User: The target is a YCII-related domain-containing protein from Actinomycetes, possibly a single domain of it: MQFALLYYYDPAVAGPTKEELLDWLAFDGAVRKAGAFVHEAGFHSASRARTVRVRDGKPATEQGGATGAPVLAGYYVIDVDTIEAAEGWAARIPTARYGAVEVRPIVQYDA

The starting binder is an antibody Fv: VH: EVQLVQSGAEVKKPGSSVKVSCKASGGSISYYAVSWVRQAPGQGLEWMGVILAAVNYINYAQKFQGRVTITADESTSTAYMELSSLRSEDTAVYYCARANDFRRQYSGFAYWGQGTLVTVSS VL: NFMLTQPHSVSESPGKTVTISCTRSSGNIGYNYVQWYQQRPGSAPTTVIYDNSKRPSGVPDRFSGSIDSSSNSASLTISGLKTEDEADYYCQSADIDAEAGVFGGGTKLTVL

The predicted pose of the binder on its target:
Amino acid sequence: MQFALLYYYDPAVAGPTKEELLDWLAFDGAVRKAGAFVHEAGFHSASRARTVRVRDGKPATEQGGATGAPVLAGYYVIDVDTIEAAEGWAARIPTARYGAVEVRPIVQYDA
Amino acid sequence: EVQLVQSGAEVKKPGSSVKVSCKASGGSISYYAVSWVRQAPGQGLEWMGVILAAVNYINYAQKFQGRVTITADESTSTAYMELSSLRSEDTAVYYCARANDFRRQYSGFAYWGQGTLVTVSS
Amino acid sequence: NFMLTQPHSVSESPGKTVTISCTRSSGNIGYNYVQWYQQRPGSAPTTVIYDNSKRPSGVPDRFSGSIDSSSNSASLTISGLKTEDEADYYCQSADIDAEAGVFGGGTKLTVL
Repeated sequence: MQFALLYYYDPAVAGPTKEELLDWLAFDGAVRKAGAFVHEAGFHSASRARTVRVRDGKPATEQGGATGAPVLAGYYVIDVDTIEAAEGWAARIPTARYGAVEVRPIVQYDA
Repeated sequence: EVQLVQSGAEVKKPGSSVKVSCKASGGSISYYAVSWVRQAPGQGLEWMGVILAAVNYINYAQKFQGRVTITADESTSTAYMELSSLRSEDTAVYYCARANDFRRQYSGFAYWGQGTLVTVSS
Repeated sequence: NFMLTQPHSVSESPGKTVTISCTRSSGNIGYNYVQWYQQRPGSAPTTVIYDNSKRPSGVPDRFSGSIDSSSNSASLTISGLKTEDEADYYCQSADIDAEAGVFGGGTKLTVL
């Protein structure tokens, strides 16, 4: 069963500390070694994002992300048996301590 | 654009050491893994080791343990590889390579240096 | 620890399609992303596929990458083969337990 782990950070917190980087490396290694890893992507700073809205047929583009803090920083896709197992992995993502990790079951289709 | 520029070719005697530099321009090395890879004449690519300077994480391939030292100077964006007790089979082109995400510690190189030929001969 | 095994050489005619295999000896090929590097004679390697199937900017879409869990392998496919594609090709993946990068042995592609 696949789950997205959407990780969010607080932009008021300075970039990753050395300890946080080590915790990131440990998480990434562990999820791969457990055979739960499917995919991941990290994003550049939200300051490089564009947000597009269409209102009354008119598109408008704004600098930055669609929401304020906490800011979406990236995601993992994992394959585990239960949402509780996915929550266990999410808790190991370092941004869970000062931001958030959102666990989303992924819609799947039958072959 | 990130470029990795390496020091020039070297000729060394058996038993000596060589230190190769790899300077990044247009980008940082602090939060990206820099690996060293060598290629003996007519042979394939061989991974030697890695540094992630921001956390002082360093690891070496087992084959090179005790002979290789990888360091970095974050202030000059320069990585270094030193290989000691040189033998004729250490004759190779030595490359530095950098990932484009800190979670690509051992592979996934986005940028390669031009290579440094080290020739070990008596 | 694992090895990545590639055929020593492959050849094909211009305009045809070639596939280069990269078989992982132990553990699952899907545990870590597979990269493919092209090396022309006398040159540094360049990346043609990263993260299993993604192309860096500037790499033609006739280069494609895939993984196959059933054969525990990755593949580089080059369609519409050109003489400029004549090079050595290396696959690579991380060995998280050994904390090391692992290269395949390399494949010499000849375009006849």

What does the site look like?

Expert: Every structure and binding change here is a computational prediction, not an observation. Numbering runs sequentially along each chain, without an antibody scheme.

Heavy-chain Y31, V55 and F102 cover a helical patch formed by target K18, L21, L22 and W24, and heavy-chain Q105 lies against target L25. Heavy-chain R103 and R104 form salt bridges with target E40, on a strand. Light-chain Y31 meets target G35 in a loop, light-chain Y33 contacts target R32, F37 and E40, and light-chain D97 pairs with target K33. This is the initial working design.

User: Does heavy-chain F102→D with light-chain G30→D make this a better binder?

Expert: No, it is predicted to be a far worse one. Heavy-chain F102, in CDR-H3, rests on target L21 and W24, while light-chain G30, in CDR-L1, only grazes target F37. The variant cannot be placed reliably on the target. Putting a charge against a hydrophobic patch is plausibly costly, but the two replacements are not separated.

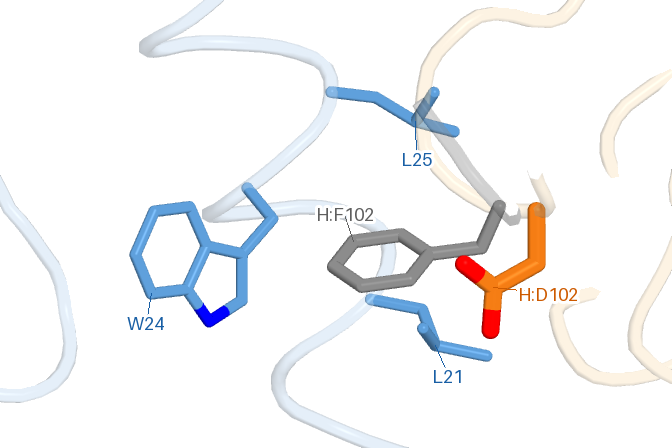
Heavy-chain F102→D near target L21, W24 and L25, with the old side chain gray, the new one orange and target residues blue. In every panel, a dashed line is a polar contact in that particular model; the text counts only contacts that most of the models share.

User: Does the light-chain Y31→K variant bind more tightly than the working design?

Expert: Yes, it is predicted to bind more tightly. The CDR-L1 tyrosine leans on target G35, whereas lysine hydrogen-bonds to that residue's backbone. A flexible donor may suit this loop better. Elsewhere, heavy-chain L52 gains contact with target L25, heavy-chain R103 hydrogen-bonds to target Y76, and light-chain I96 reaches target K33. The replacement joins the working design.

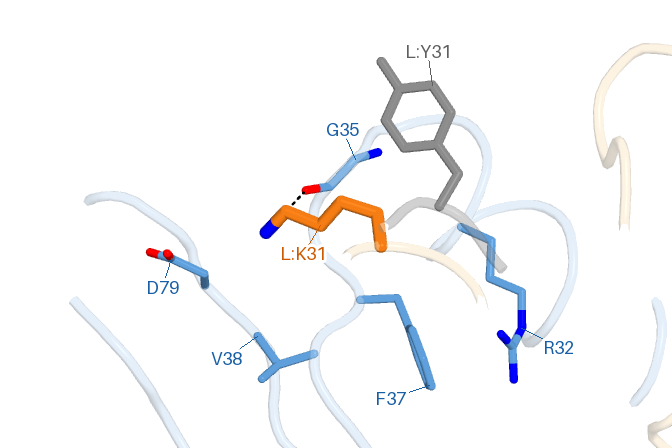
Light-chain Y31→K near target G35, F37 and D79.

User: How would binding shift with heavy-chain R103→Y?

Expert: It is expected to weaken sharply. This CDR-H3 arginine hydrogen-bonds to target Y7 and Y76, lies along D28 and forms a salt bridge with E40. With tyrosine, no dependable binding arrangement emerges. A neutral ring probably cannot replace arginine's charge and multiple hydrogen-bond donors.

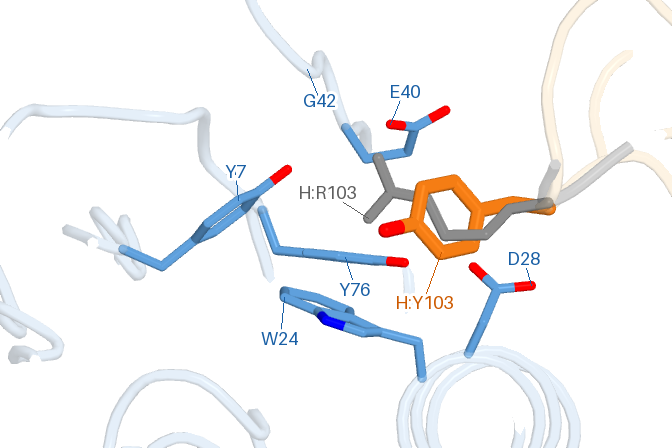
Heavy-chain R103→Y near target Y7, D28, E40 and Y76.

User: Would the light-chain I96→Y variant be a stronger or a weaker candidate?

Expert: Stronger, the prediction suggests. In CDR-L3, isoleucine contacts target R32 and K33. Tyrosine keeps both and extends to target G29. Glycine has no side chain, so it likely leaves room on the helix for a broad ring to settle. The working design now carries light-chain K31 and Y96.

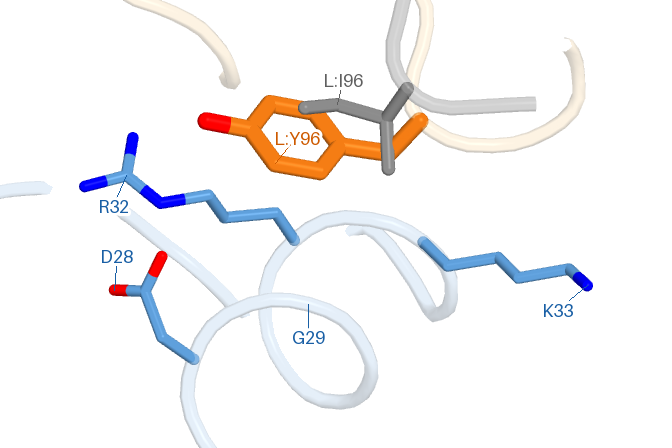
Light-chain I96→Y near target G29, R32 and K33.

User: True or false: compared with the working design, heavy-chain Q105→Y changes binding very little.

Expert: False; predicted binding deteriorates. Either residue at this CDR-H3 position touches target L25, but in the variant heavy-chain R103 loses its hydrogen bond to target Y76, and light-chain Y96 loses contact with target G29. The bulkier ring may disturb the surrounding fit. Glutamine stays.

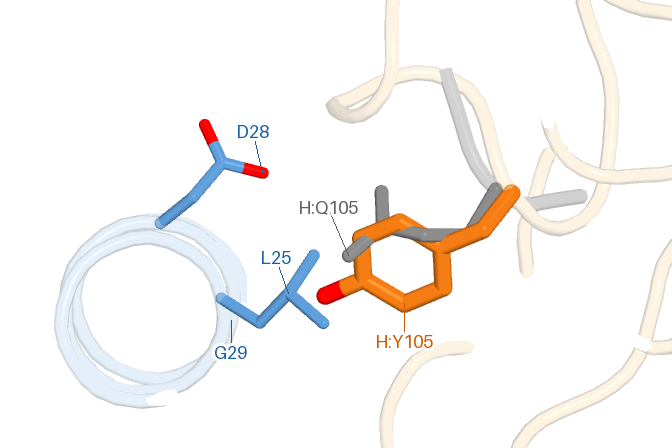
Heavy-chain Q105→Y near target L25, D28 and G29.

User: Does heavy-chain D101→R with light-chain Y96→Q make a better binder?

Expert: No, a much worse one in the prediction. Heavy-chain D101, in CDR-H3, sits close to the similarly charged target E40, and light-chain Y96 covers target G29, R32 and K33. The variant's position is too uncertain to assign contacts. Glutamine may give up useful ring packing, and another arginine may crowd heavy-chain R103 and R104, but neither replacement can be blamed individually.

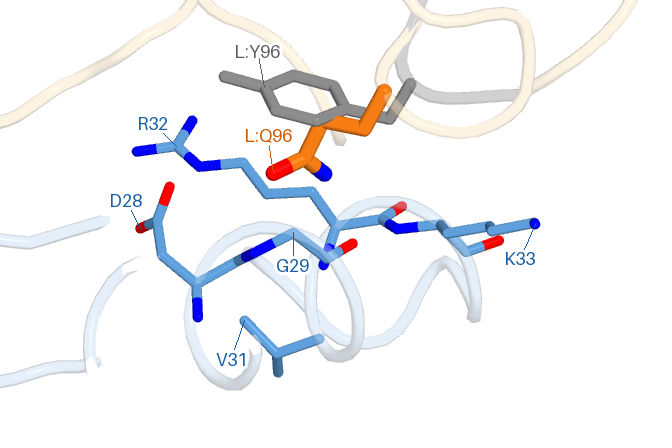
Light-chain Y96→Q near target G29, R32 and K33, with the variant laid onto the earlier design's pose.

User: With heavy-chain Q105→E and light-chain S53→V, does the variant bind more tightly than the working design?

Expert: No, computed binding is essentially unchanged. Glutamate preserves glutamine's contact with target L25 while bringing a negative charge near target D28. Light-chain position 53, in CDR-L2, makes no lasting contact as serine or valine. The similar shapes of glutamine and glutamate may explain the tolerance. Neither replacement is kept from this variant.

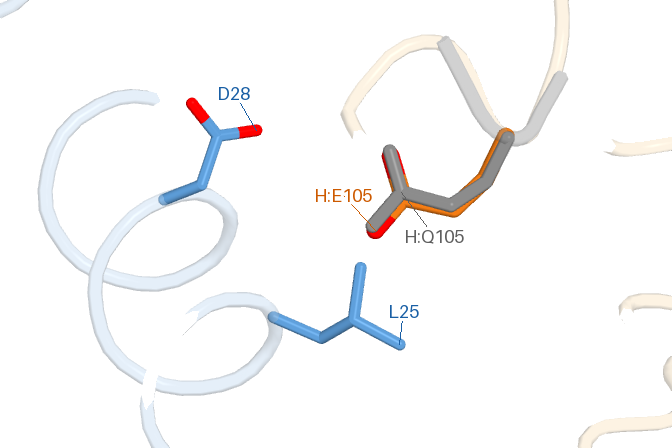
Heavy-chain Q105→E near target L25 and D28.

User: How would binding shift if the binder took on heavy-chain L52→I?

Expert: By the prediction, it would probably not shift. Both side chains at this CDR-H2 position rest against target L25, although heavy-chain Q105 loses its own contact with that residue in the variant. The two hydrophobic isomers appear to serve about equally, and leucine remains.

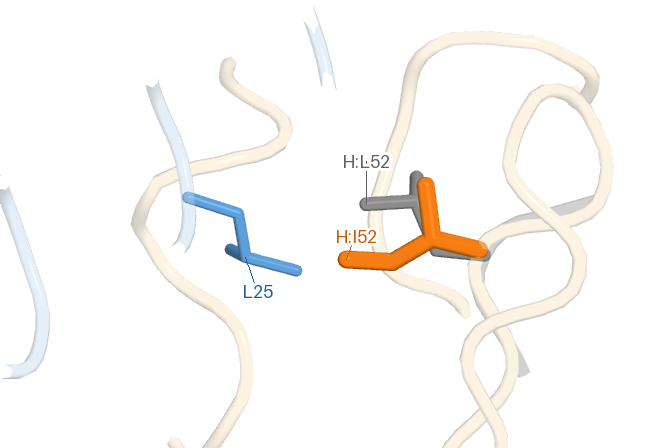
Heavy-chain L52→I beside target L25.

User: Would light-chain K31→H give a stronger or a weaker candidate?

Expert: Neither; it is modelled as about equivalent. In the working design, lysine touches target G35 and forms a salt bridge with D79. Histidine hydrogen-bonds to target D79 and the G35 backbone, and also contacts F37. Meanwhile, heavy-chain V55 loses contact with target K18 and L21. Gains and losses may cancel, and lysine stays.

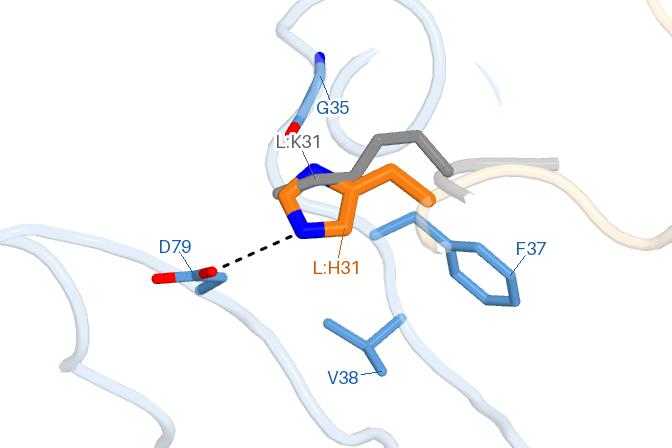
Light-chain K31→H near target G35, F37 and D79.

User: True or false: light-chain K31→T together with light-chain Y33→S changes binding very little.

Expert: False; computed binding deteriorates greatly. Threonine lacks lysine's salt bridge to target D79 and only brushes target R32, G35 and F37. Light-chain Y33, also in CDR-L1, lies against target F37 and H39 and hydrogen-bonds to H39 and the E40 backbone, whereas serine just skims target R32. Light-chain Y96 also loses target K33. Both new side chains seem too short, though their shares of the loss are unknown.

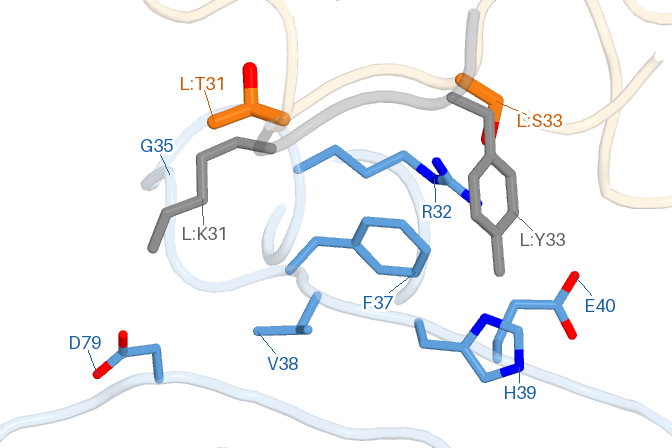
Light-chain Y33→S and K31→T near target G35, F37, H39, E40 and D79.

User: Does heavy-chain Q105→E with light-chain K31→R make a better binder?

Expert: Yes, it is predicted to. Arginine keeps lysine's contact with target G35 and its salt bridge to D79, and adds close packing against D79. Glutamate again holds target L25 while sitting near D28. Since the earlier variant containing this glutamate comes out level, arginine's broad charged group is a plausible source of the gain, but it is not tested alone. Both replacements enter the working design.

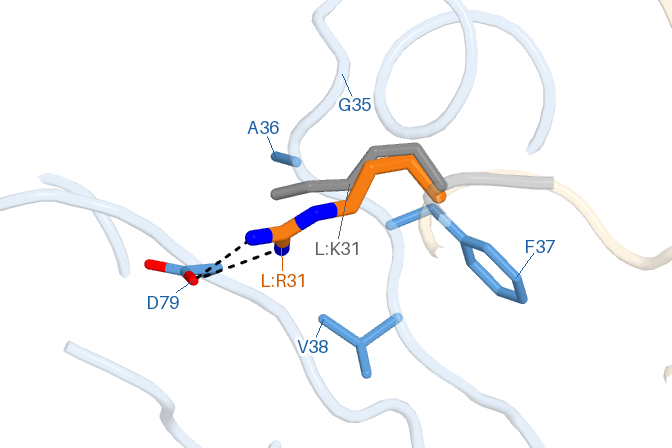
Light-chain K31→R near target G35, F37 and D79.

User: On this background, does the heavy-chain R103→Y variant bind more tightly?

Expert: No; predicted binding is far weaker. Tyrosine lies against target W24 and D28, but arginine's salt bridge to target E40 and hydrogen bond to Y76 are gone. Heavy-chain Y57 gains contact with target L25 as heavy-chain E105 loses it. The new packing apparently cannot make up for the missing polar interactions, so arginine stays.

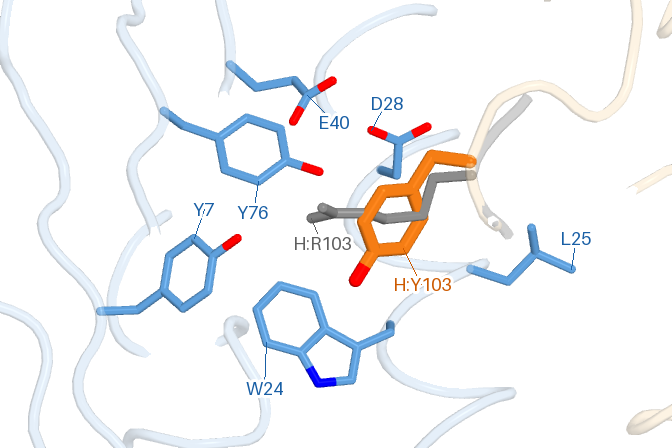
Heavy-chain R103→Y near target W24, D28, E40 and Y76.

User: How would binding shift with heavy-chain E105→W and light-chain R31→K?

Expert: It is expected to weaken greatly. Tryptophan extends beyond glutamate's contact with target L25 to reach L21 and L22. Lysine hydrogen-bonds to the target backbone at G35 and F37, but here lacks arginine's salt bridge to D79. Heavy-chain F102 gains target W24, and light-chain Y96 trades contact with target K33 for a hydrogen bond to R32. Heavy-chain R103 loses its bond to target Y76, and light-chain D51 approaches the similarly charged target E40.

A large ring at heavy-chain 105 may distort the fit, as tyrosine seems to, but the paired replacements leave that uncertain.

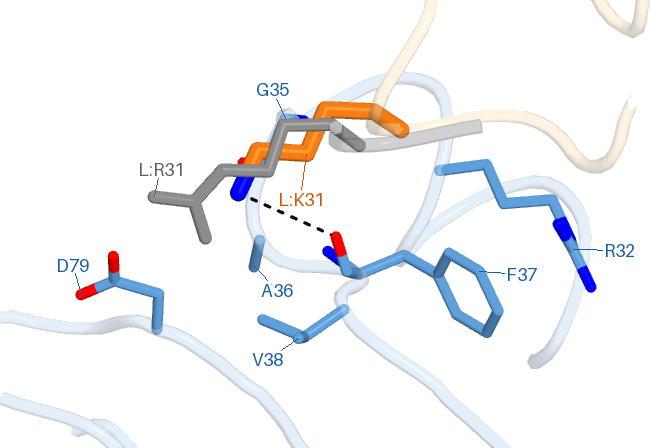
Light-chain R31→K near target G35, F37 and D79.

User: Would heavy-chain R103→N with heavy-chain E105→G be a stronger or a weaker candidate?

Expert: Much weaker, according to the prediction. Asparagine gives up arginine's contacts with target D28, E40 and Y76 and scarcely reaches L25. Glycine loses glutamate's hold on target L25. Heavy-chain R104 also loses its salt bridge to target E40, which now has light-chain D51 nearby. The lost charge pairing probably matters, though glycine could also loosen the loop.

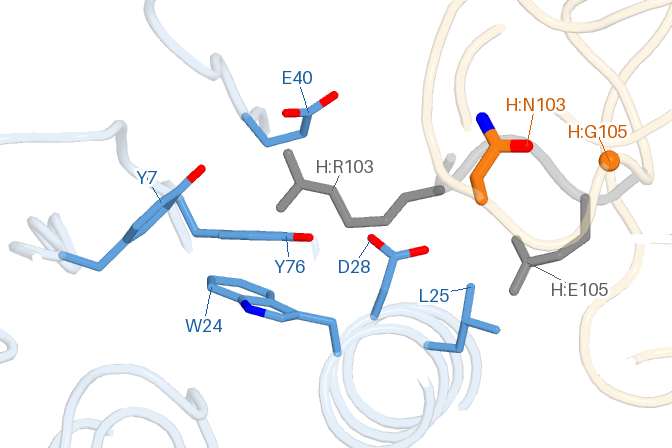
Heavy-chain R103→N and E105→G near target L25, D28, E40 and Y76.

User: Which design comes out best overall?

Expert: The one carrying heavy-chain Q105→E and light-chain Y31→R and I96→Y relative to the start. It is predicted to bind far better than the starting design, and its interface is modelled with confidence: VH: EVQLVQSGAEVKKPGSSVKVSCKASGGSISYYAVSWVRQAPGQGLEWMGVILAAVNYINYAQKFQGRVTITADESTSTAYMELSSLRSEDTAVYYCARANDFRREYSGFAYWGQGTLVTVSS VL: NFMLTQPHSVSESPGKTVTISCTRSSGNIGRNYVQWYQQRPGSAPTTVIYDNSKRPSGVPDRFSGSIDSSSNSASLTISGLKTEDEADYYCQSADYDAEAGVFGGGTKLTVL

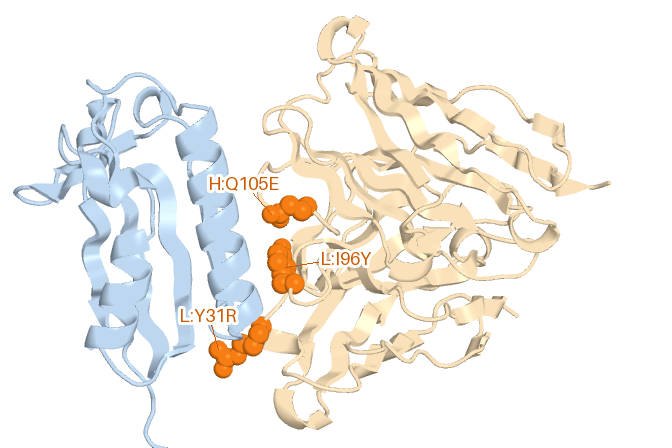
The whole final complex, with the target pale blue, the binder pale orange and side chains that differ from the start as orange spheres.

User: What does this target want from a binder?

Expert: The predictions favor long, positive side chains facing its acidic residues. The clearest case is heavy-chain R103, which reaches target E40 and Y76, with heavy-chain R104 also pairing with E40. At light-chain 31, facing target G35 and D79, lysine does better than tyrosine, histidine about matches lysine, and the best design has arginine.

They also favor tyrosine at light-chain 96, across target G29, R32 and K33. Keeping light-chain Y33 against target F37 and H39, and heavy-chain F102 on the hydrophobic helix face, looks advisable, though that evidence comes from paired replacements. Beside target L25, heavy-chain 52 accepts leucine or isoleucine, and heavy-chain 105 accepts glutamine or glutamate.

The predictions argue against replacing heavy-chain R103, putting a bulky ring at heavy-chain 105, or exchanging the aromatics at heavy-chain 102 and light-chain 33 and 96 for smaller polar residues. They favor added packing where the polar contacts around target E40 and Y76 stay intact.